Shaping a nanobody against an HTH cro/C1-type protein

The surface this nanobody covers is made of a helix carrying both arginines and nonpolar side chains, the loop that follows it, and a second helical patch from later in the chain. It belongs to an HTH cro/C1-type domain-containing protein from Enterobacterales. All the complexes here are computer models, and the binding outcomes are predicted from them, not measured.

Target sequence: MKRSHDTVIINHRLINRQGNTVIGKRLRLARVNVGLTQAELGRQAGIDEESAGARVSQYEKETHAPDFKLVCRFAAVLDVPEAYFYAVDDDLATLILQYHRYKKNNPNSTLLITPQ

Starting nanobody: DVQLVESGGGLVQPGGSLRLSCAASGFTLSEYAMGWFRQAPGKEREFIGGITPLFGDTYYAVSVKGRFTISRDNSKNTLYLQMNSLRPEDTAVYYCAAGDDGYGTSADKYDYWGQGTLVTVSS

Backbone model:
Amino acid sequence: MKRSHDTVIINHRLINRQGNTVIGKRLRLARVNVGLTQAELGRQAGIDEESAGARVSQYEKETHAPDFKLVCRFAAVLDVPEAYFYAVDDDLATLILQYHRYKKNNPNSTLLITPQ
Amino acid sequence: DVQLVESGGGLVQPGGSLRLSCAASGFTLSEYAMGWFRQAPGKEREFIGGITPLFGDTYYAVSVKGRFTISRDNSKNTLYLQMNSLRPEDTAVYYCAAGDDGYGTSADKYDYWGQGTLVTVSS
């Protein structure tokens, strides 16, 4: 494993060393999807009412990052898996959401993925 | 720049059907809460229905539930309103709108608006 620049190749995989996150866009989309304002989301996630809207706005703009415990409270309020907020790949994020809705509707089933 | 353009309005007889389109440009339609509104002469703008961004769940005003259907085609960045069993009281200018906040039925929850398309239901 080489340590020097923005892109490192490991086992034919690319690693993005910019470290960009997607929490902001994921949070906004999940919030809008359930019809909550930034203030309503913050309040339901346990943020003090005075600052709830401002802090959620900052998290969505990614000027500040929520800690993992707060992310889990957001996930509970928004009814999405907490992993959704950390899936940088849009296809993986979609799969995480589809699995979530599937298990809610089929709580006793086992999902099997077969190669095509 | 952000733009919404409605089309498909026209004159239709009672009991007829019509499909309205709302083409979005300057933004990705599936990233916003989308809604349809209408305004009859001398009346306030009325919420008809909307579609949520993440899962595409639709919801409707009682006055149109069962007669109107909202859908979208993300590949064409276009929102649709299928109107069936039209009545004279459905005569109005129809607007599509996009919002960033809330699951709202009020016009103030929507930030971007089209110019509207006229639907007239008359024999």
């Amino acid at each position: 494993m080489k340590r020097s620049h923005d892109t490192v190749i490991i086992n034919h995989r690319l690693i993005n060393r910019q470290g960009n996150t997607v929490i902001g866009k994921r949070l906004r989309l999940a919030r809008v999807n359930v019809g909550l304002t930034q203030a309503e989301l913050g309040r339901q996630a346990g943020i003090d009412e005075e600052s709830a809207g401002a802090r959620v706005s900052q998290y969505e703009k990614e000027t500040h990052a929520p800690d993992f415990k707060l992310v889990c409270r957001f996930a509970a309020v928004l009814d999405v898996p907490e992993a959704y907020f950390y899936a940088v790949d849009d296809d993986l994020a979609t799969l995480i959401l589809q699995y979530h809705r599937y298990k809610k509707n089929n709580p006793n089933s086992t999902l099997l993925i077969t190669p095509q | 720049d952000v733009q919404l353009v409605e089309s498909g309005g026209g004159l239709v007889q009672p009991g007829g059907s019509l499909r309205l389109s709302c083409a979005a440009s300057g933004f990705t339609l599936s990233e916003y809460a989308m809604g349809w509104f209408r305004q009859a002469p001398g009346k306030e703008r009325e919420f008809i229905g909307g579609i949520t961004p993440l899962f595409g769940d639709t919801y409707y005003a009682v006055s149109v539930k069962g007669r109107f259907t909202i859908s979208r085609d993300n590949s064409k960045n276009t929102l649709y309103l299928q109107m069936n069993s039209l009545r004279p009281e459905d005569t109005a200018v129809y607007y599509c709108a996009a919002g960033d906040d809330g699951y709202g039925t009020s016009a103030d929850k929507y930030d971007y608006w089209g110019q509207g398309t006229l639907v007239t239901v008359s024999s």

Numbering is sequential along each chain, with no antibody scheme. At the start, the binder's CDR2 loop lays P53, L54 and F55 across target L29, V32, N33 and L97. Binder D57, D100 and D101 form salt bridges with target R101, R28 and R31, respectively. Each trial mutates the reference, meaning the best design so far.

Trial 1 makes D101N in CDR3, and predicted affinity is about the same. The salt bridge to target R31 becomes a hydrogen bond, and the asparagine also bonds to the backbone of target Q38. The gain may offset the lost charge pairing. The starting design remains the reference.

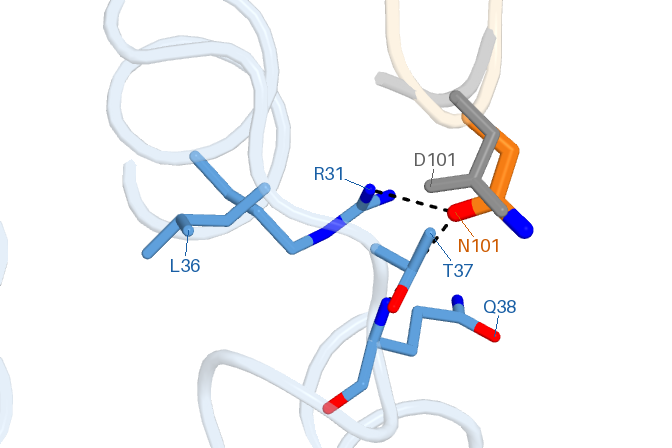
D101N beside target R31, T37 and Q38, with the old side chain in gray, the new one in orange and target residues in blue. Here and below, any dashes link polar atoms that lie close in one sampled model; the text counts only contacts that most of the models share.

Trial 2, Y32Q in CDR1, leaves predicted affinity essentially unchanged. Tyrosine only grazes target R28, whereas glutamine hydrogen bonds to it. The new bond brings no clear benefit, and the mutation is not kept.

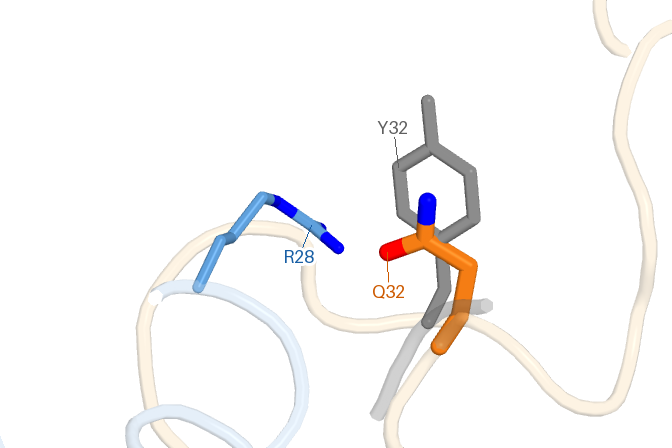
Y32Q beside target R28.

In trial 3, P53V in CDR2, predicted affinity holds level. Valine covers target L29, V32 and N33 as proline does, suggesting that another compact nonpolar residue fits, although neighboring hydrogen bonds to N33 are lost. Proline stays.

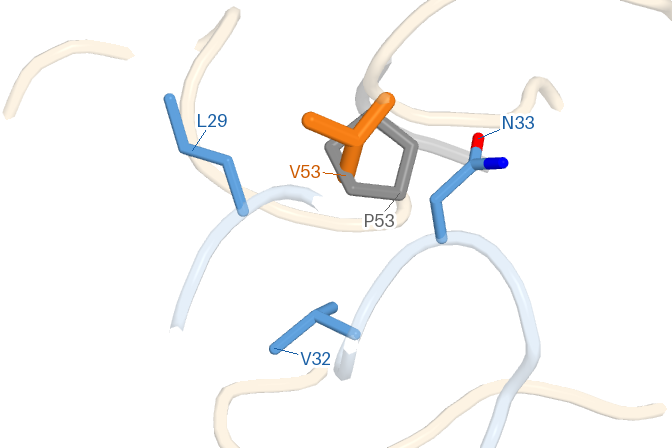
P53V with target L29, V32 and N33.

Trial 4 makes Y103S in CDR3, and predicted affinity rises. Tyrosine rests against target V34 and G35, while serine hydrogen bonds to the backbone of target V32 through both its side chain and its own backbone. The smaller residue probably lets the chains approach more closely. This design becomes the reference.

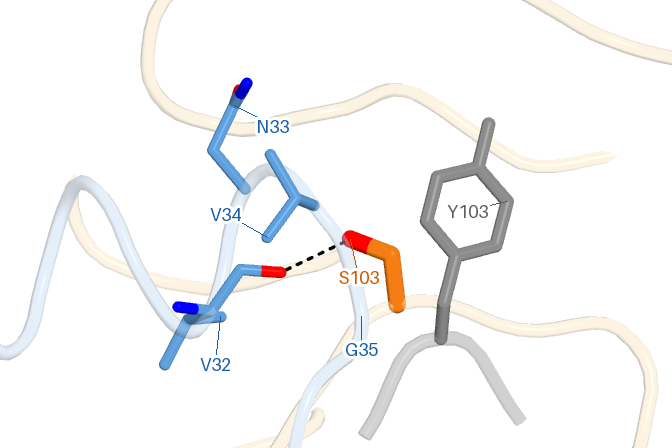
Y103S with target V32, N33, V34 and G35.

Trial 5 pairs P53L with D100E in CDR3, and predicted affinity is lower. The original residues supply packing around target V32 and the salt bridge to target R28. The mutant cannot be placed reliably on the target, so contacts offer no explanation.

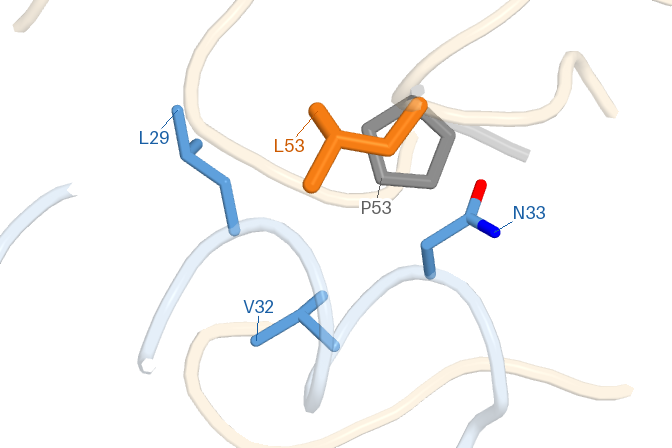
P53L with target L29, V32 and N33.

Trial 6 combines T52R in CDR2 with D101N, and predicted affinity rises sharply. Arginine lies against target N33, replacing threonine's hydrogen bond. Binder N101 trades the salt bridge for hydrogen bonds to target R31 and the Q38 backbone, and packs against T37 and Q38. Binder K109 also gains a salt bridge to target E40. This trial cannot divide the credit, and both mutations join Y103S in the reference.

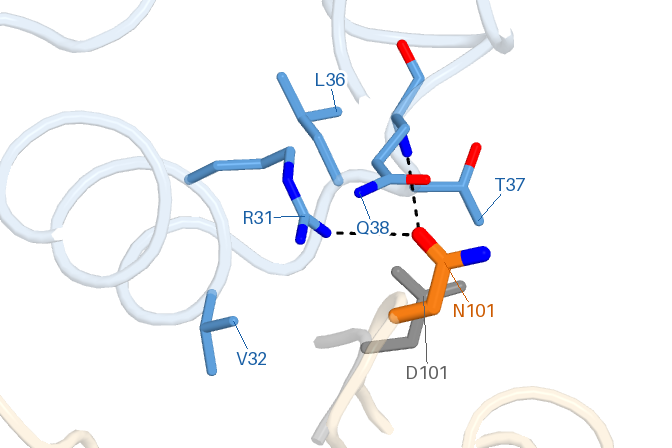
D101N with target R31, T37 and Q38.

With Y32E in trial 7, predicted affinity falls. Glutamate turns a glancing contact with target R28 into a salt bridge, but binder N101 loses its hydrogen bonds to target R31 and Q38. The new charge pair seems to cost more elsewhere than it earns.

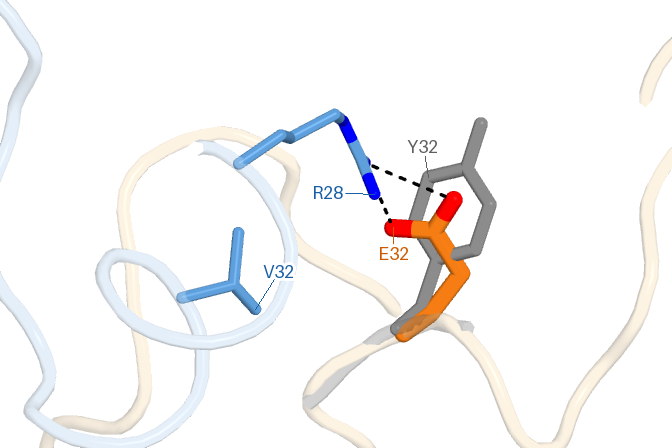
Y32E beside target R28 and V32.

Trial 8 introduces P53Q and F55Y in CDR2, and predicted affinity is much lower. Glutamine and tyrosine add hydrogen bonds to the target backbone at N33 and L97, respectively. However, position 53 leaves target L29, and the links to target Q38 and E40 weaken or break. Polar groups may suit this largely nonpolar patch poorly, though neither mutation is tested alone.

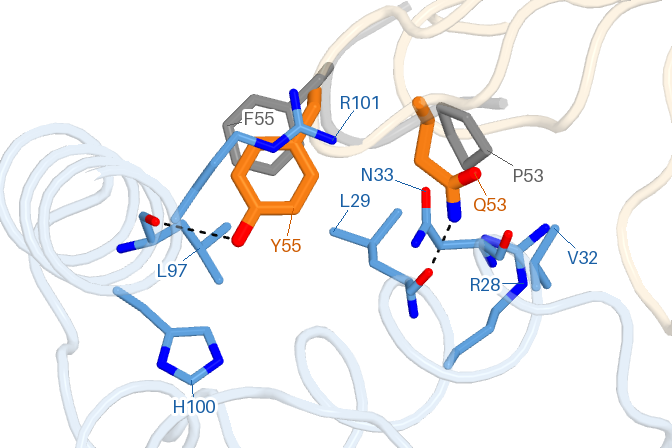
P53Q and F55Y with target L29, V32, N33, L97 and R101.

Trial 9 makes L54F, and predicted affinity falls steeply. Leucine nestles among target L29, N33 and L97. A rigid ring may be too bulky there, but the mutant yields no dependable model of the complex to confirm it.

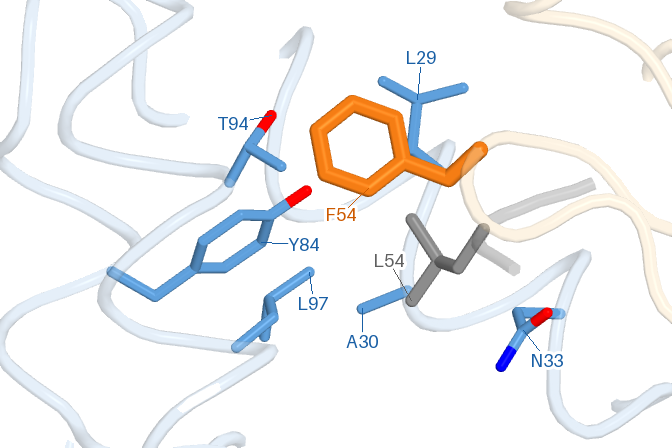
L54F among target L29, N33, Y84 and L97.

R52S, in trial 10, gives lower predicted affinity. Serine hydrogen bonds to the backbone of target N33 but gives up arginine's packing against that residue. The long side chain apparently offers something the bond does not replace.

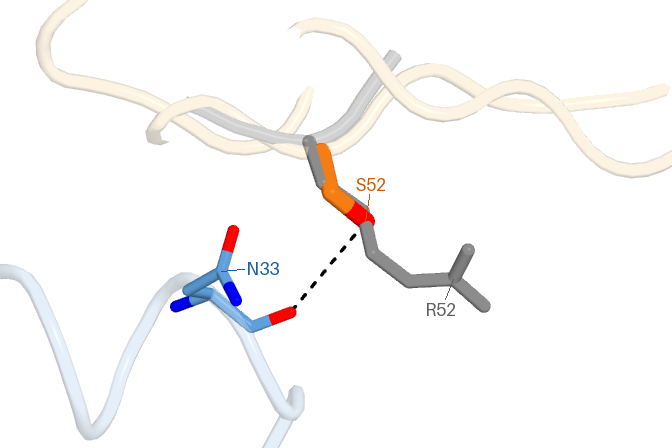
R52S beside target N33.

Trial 11 joins A33L in CDR1 with P53A, and predicted affinity is far lower. Binder residue 33 only brushes target V32 either way. Alanine at 53 loses proline's packing against target L29 and N33, and the bridge to target E40 disappears. Thinner packing is a plausible cause, but the added leucine could also contribute.

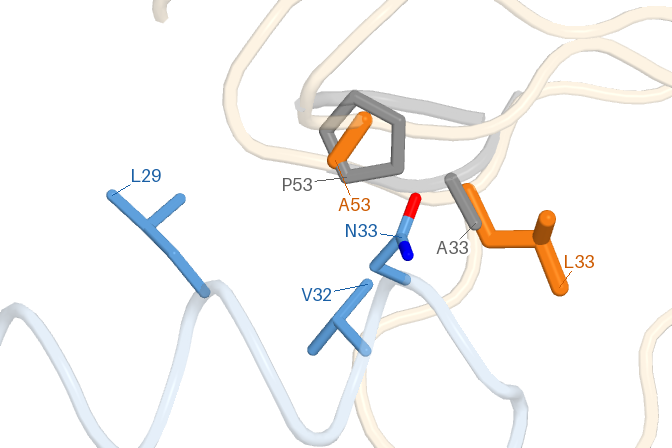
A33L and P53A with target L29, V32 and N33.

Trial 12 makes Y32W, and predicted affinity is higher. Tryptophan, like tyrosine, makes only light contact with target R28 and V32, so the contacts do not explain the gain. W32 is carried into the reference.

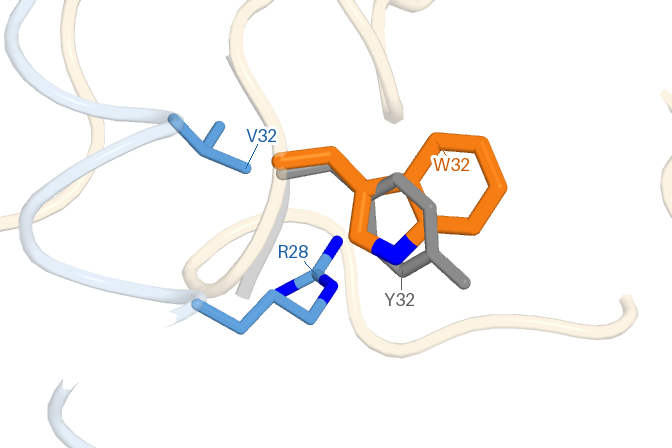
Y32W beside target R28 and V32.

Trial 13 restores aspartate with N101D, and predicted affinity falls sharply. The salt bridge to target R31 returns, but packing against T37, the bond to the Q38 backbone and the bridge to E40 all go. Asparagine's amide can donate a hydrogen bond where aspartate cannot, which may explain the preference. Since the two were level in trial 1, its value appears to depend on the surrounding mutations.

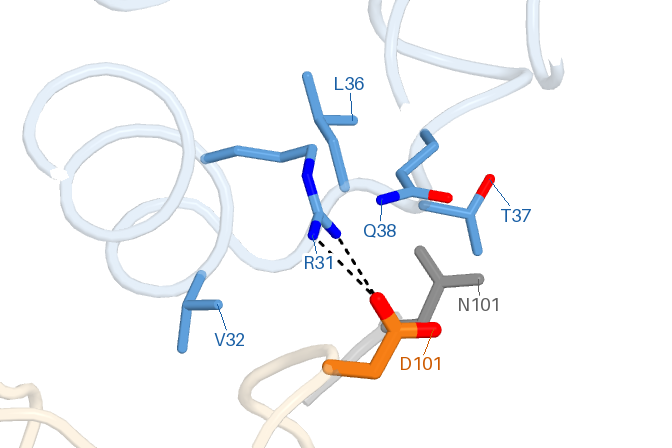
N101D with target R31, T37 and Q38.

In trial 14, D57Y in CDR2 leaves predicted affinity much lower. Tyrosine lies against target R101 and hydrogen bonds to it, but the salt bridge is gone, as are CDR3's links to target G35 and E40. This arginine seems to favor a charged partner.

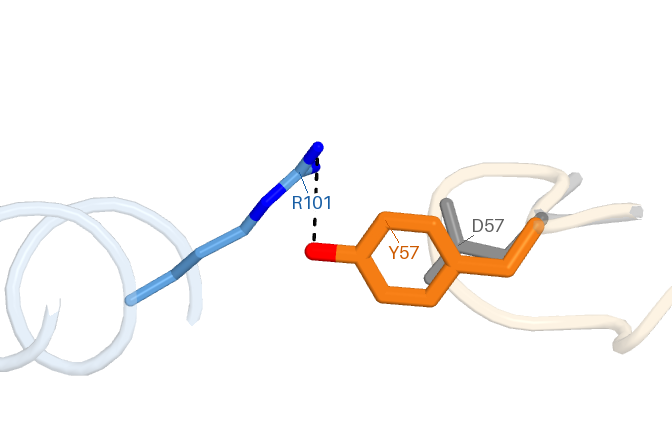
D57Y beside target R101.

Trial 15 changes CDR3 with G99M and S103T, and predicted affinity falls a long way. Glycine skims target V32, while methionine finds no lasting contact. Threonine touches target G35 without serine's backbone hydrogen bond, and binder D100 loses its bonds to target R28 and R31. Extra bulk at either position may distort the loop.

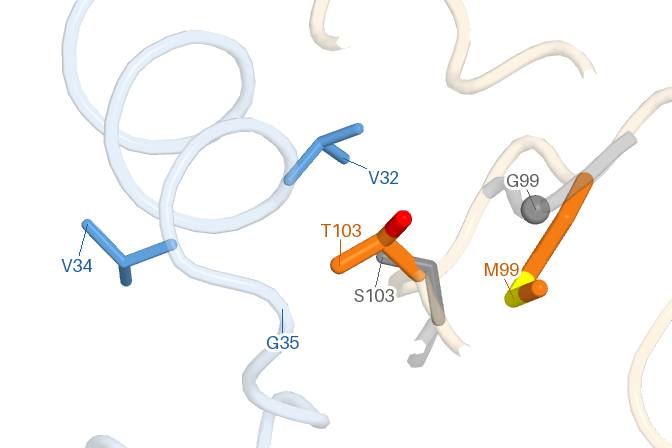
G99M and S103T with target V32, V34 and G35.

Trial 16 combines F55L and S103R, and predicted affinity is lower. Leucine still meets target L97 and R101 but no longer reaches Q98. Arginine contacts target V34 in place of serine's backbone bond to G35, and the bonds to target Q38 and E40 are lost. Either mutation could be responsible.

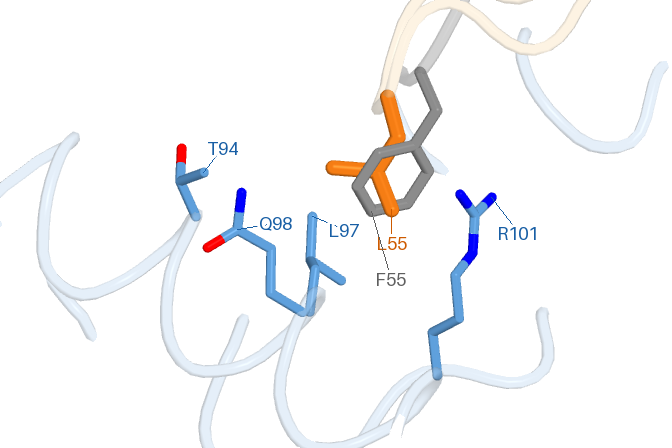
F55L with target L97, Q98 and R101.

With L54V and S103G in trial 17, predicted affinity falls steeply. Valine keeps contact with target L29 and N33 but falls short of L97, and glycine loses the backbone bond to target G35. A poorly filled patch, a more flexible CDR3, or both could account for it.

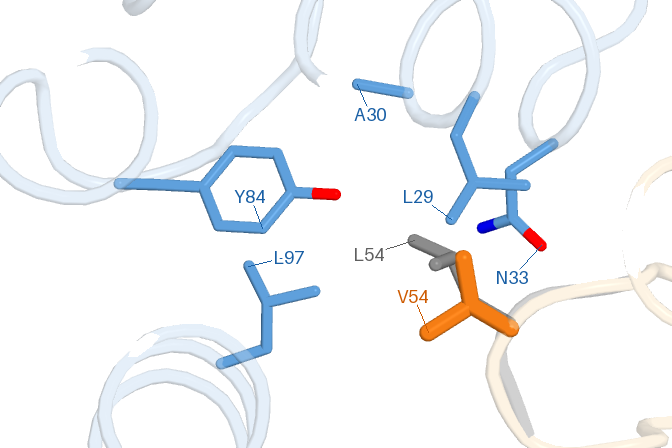
L54V among target L29, N33 and L97.

Trial 18 restores threonine with R52T, and predicted affinity is far lower. Arginine hardly contacts target N33 in this reference, while threonine hydrogen bonds to it. Yet binder F55 loses target Q98, and binder N101 loses its bond to R31 and its packing against T37. Arginine may therefore act indirectly, by influencing how the loops sit.

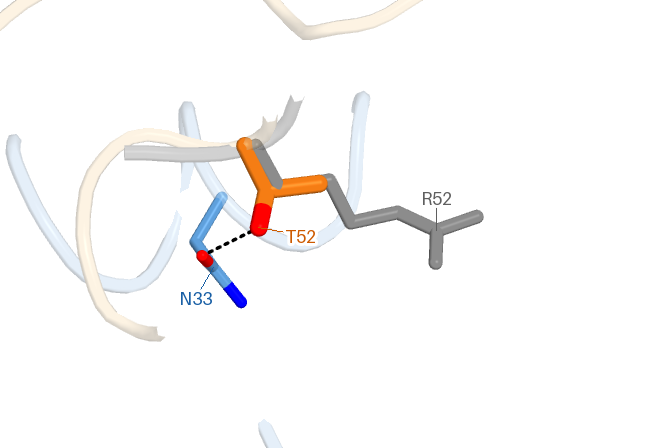
R52T beside target N33.

The best design is the one from trial 12, carrying Y32W, T52R, D101N and Y103S. Its predicted affinity is much higher than that of the start, and its interface is modeled with confidence.

Final nanobody: DVQLVESGGGLVQPGGSLRLSCAASGFTLSEWAMGWFRQAPGKEREFIGGIRPLFGDTYYAVSVKGRFTISRDNSKNTLYLQMNSLRPEDTAVYYCAAGDNGSGTSADKYDYWGQGTLVTVSS

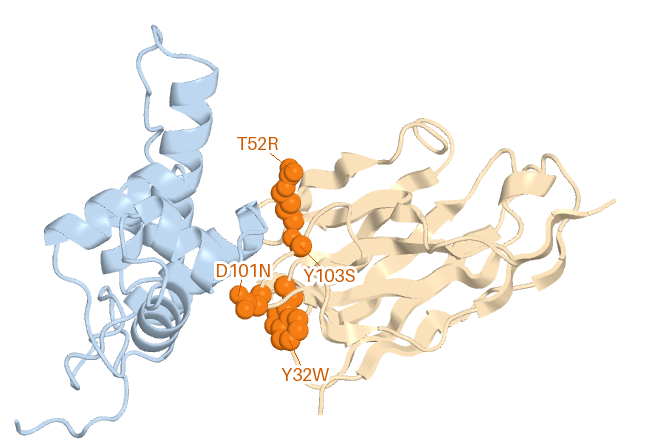
The final complex, with the target in pale blue, the binder in pale orange and the side chains that differ from the start as orange spheres.

Against this target, the predictions favor a closely fitted nonpolar CDR2: compact proline or valine at 53, leucine at 54 and phenylalanine at 55, together covering target L29, V32, N33, L97 and Q98. Around that patch they favor matched charges, with binder D57, D100 and K109 facing target R101, R28 and E40. In CDR3 they prefer neutral asparagine at 101, spanning target R31, T37 and Q38, and a small serine at 103, whose backbone meets target G35. Arginine at 52 and tryptophan at 32 also raise predicted affinity despite little direct contact.

The predictions discourage a ring at 54 and loss of the charge at 57. Less certainly, because those mutations came in pairs, they also discourage shrinking the CDR2 packing residues, making them polar, or adding bulk at 99 and 103. Above all, they disfavor gaining a local hydrogen bond or salt bridge at the expense of the contacts CDR3 already makes.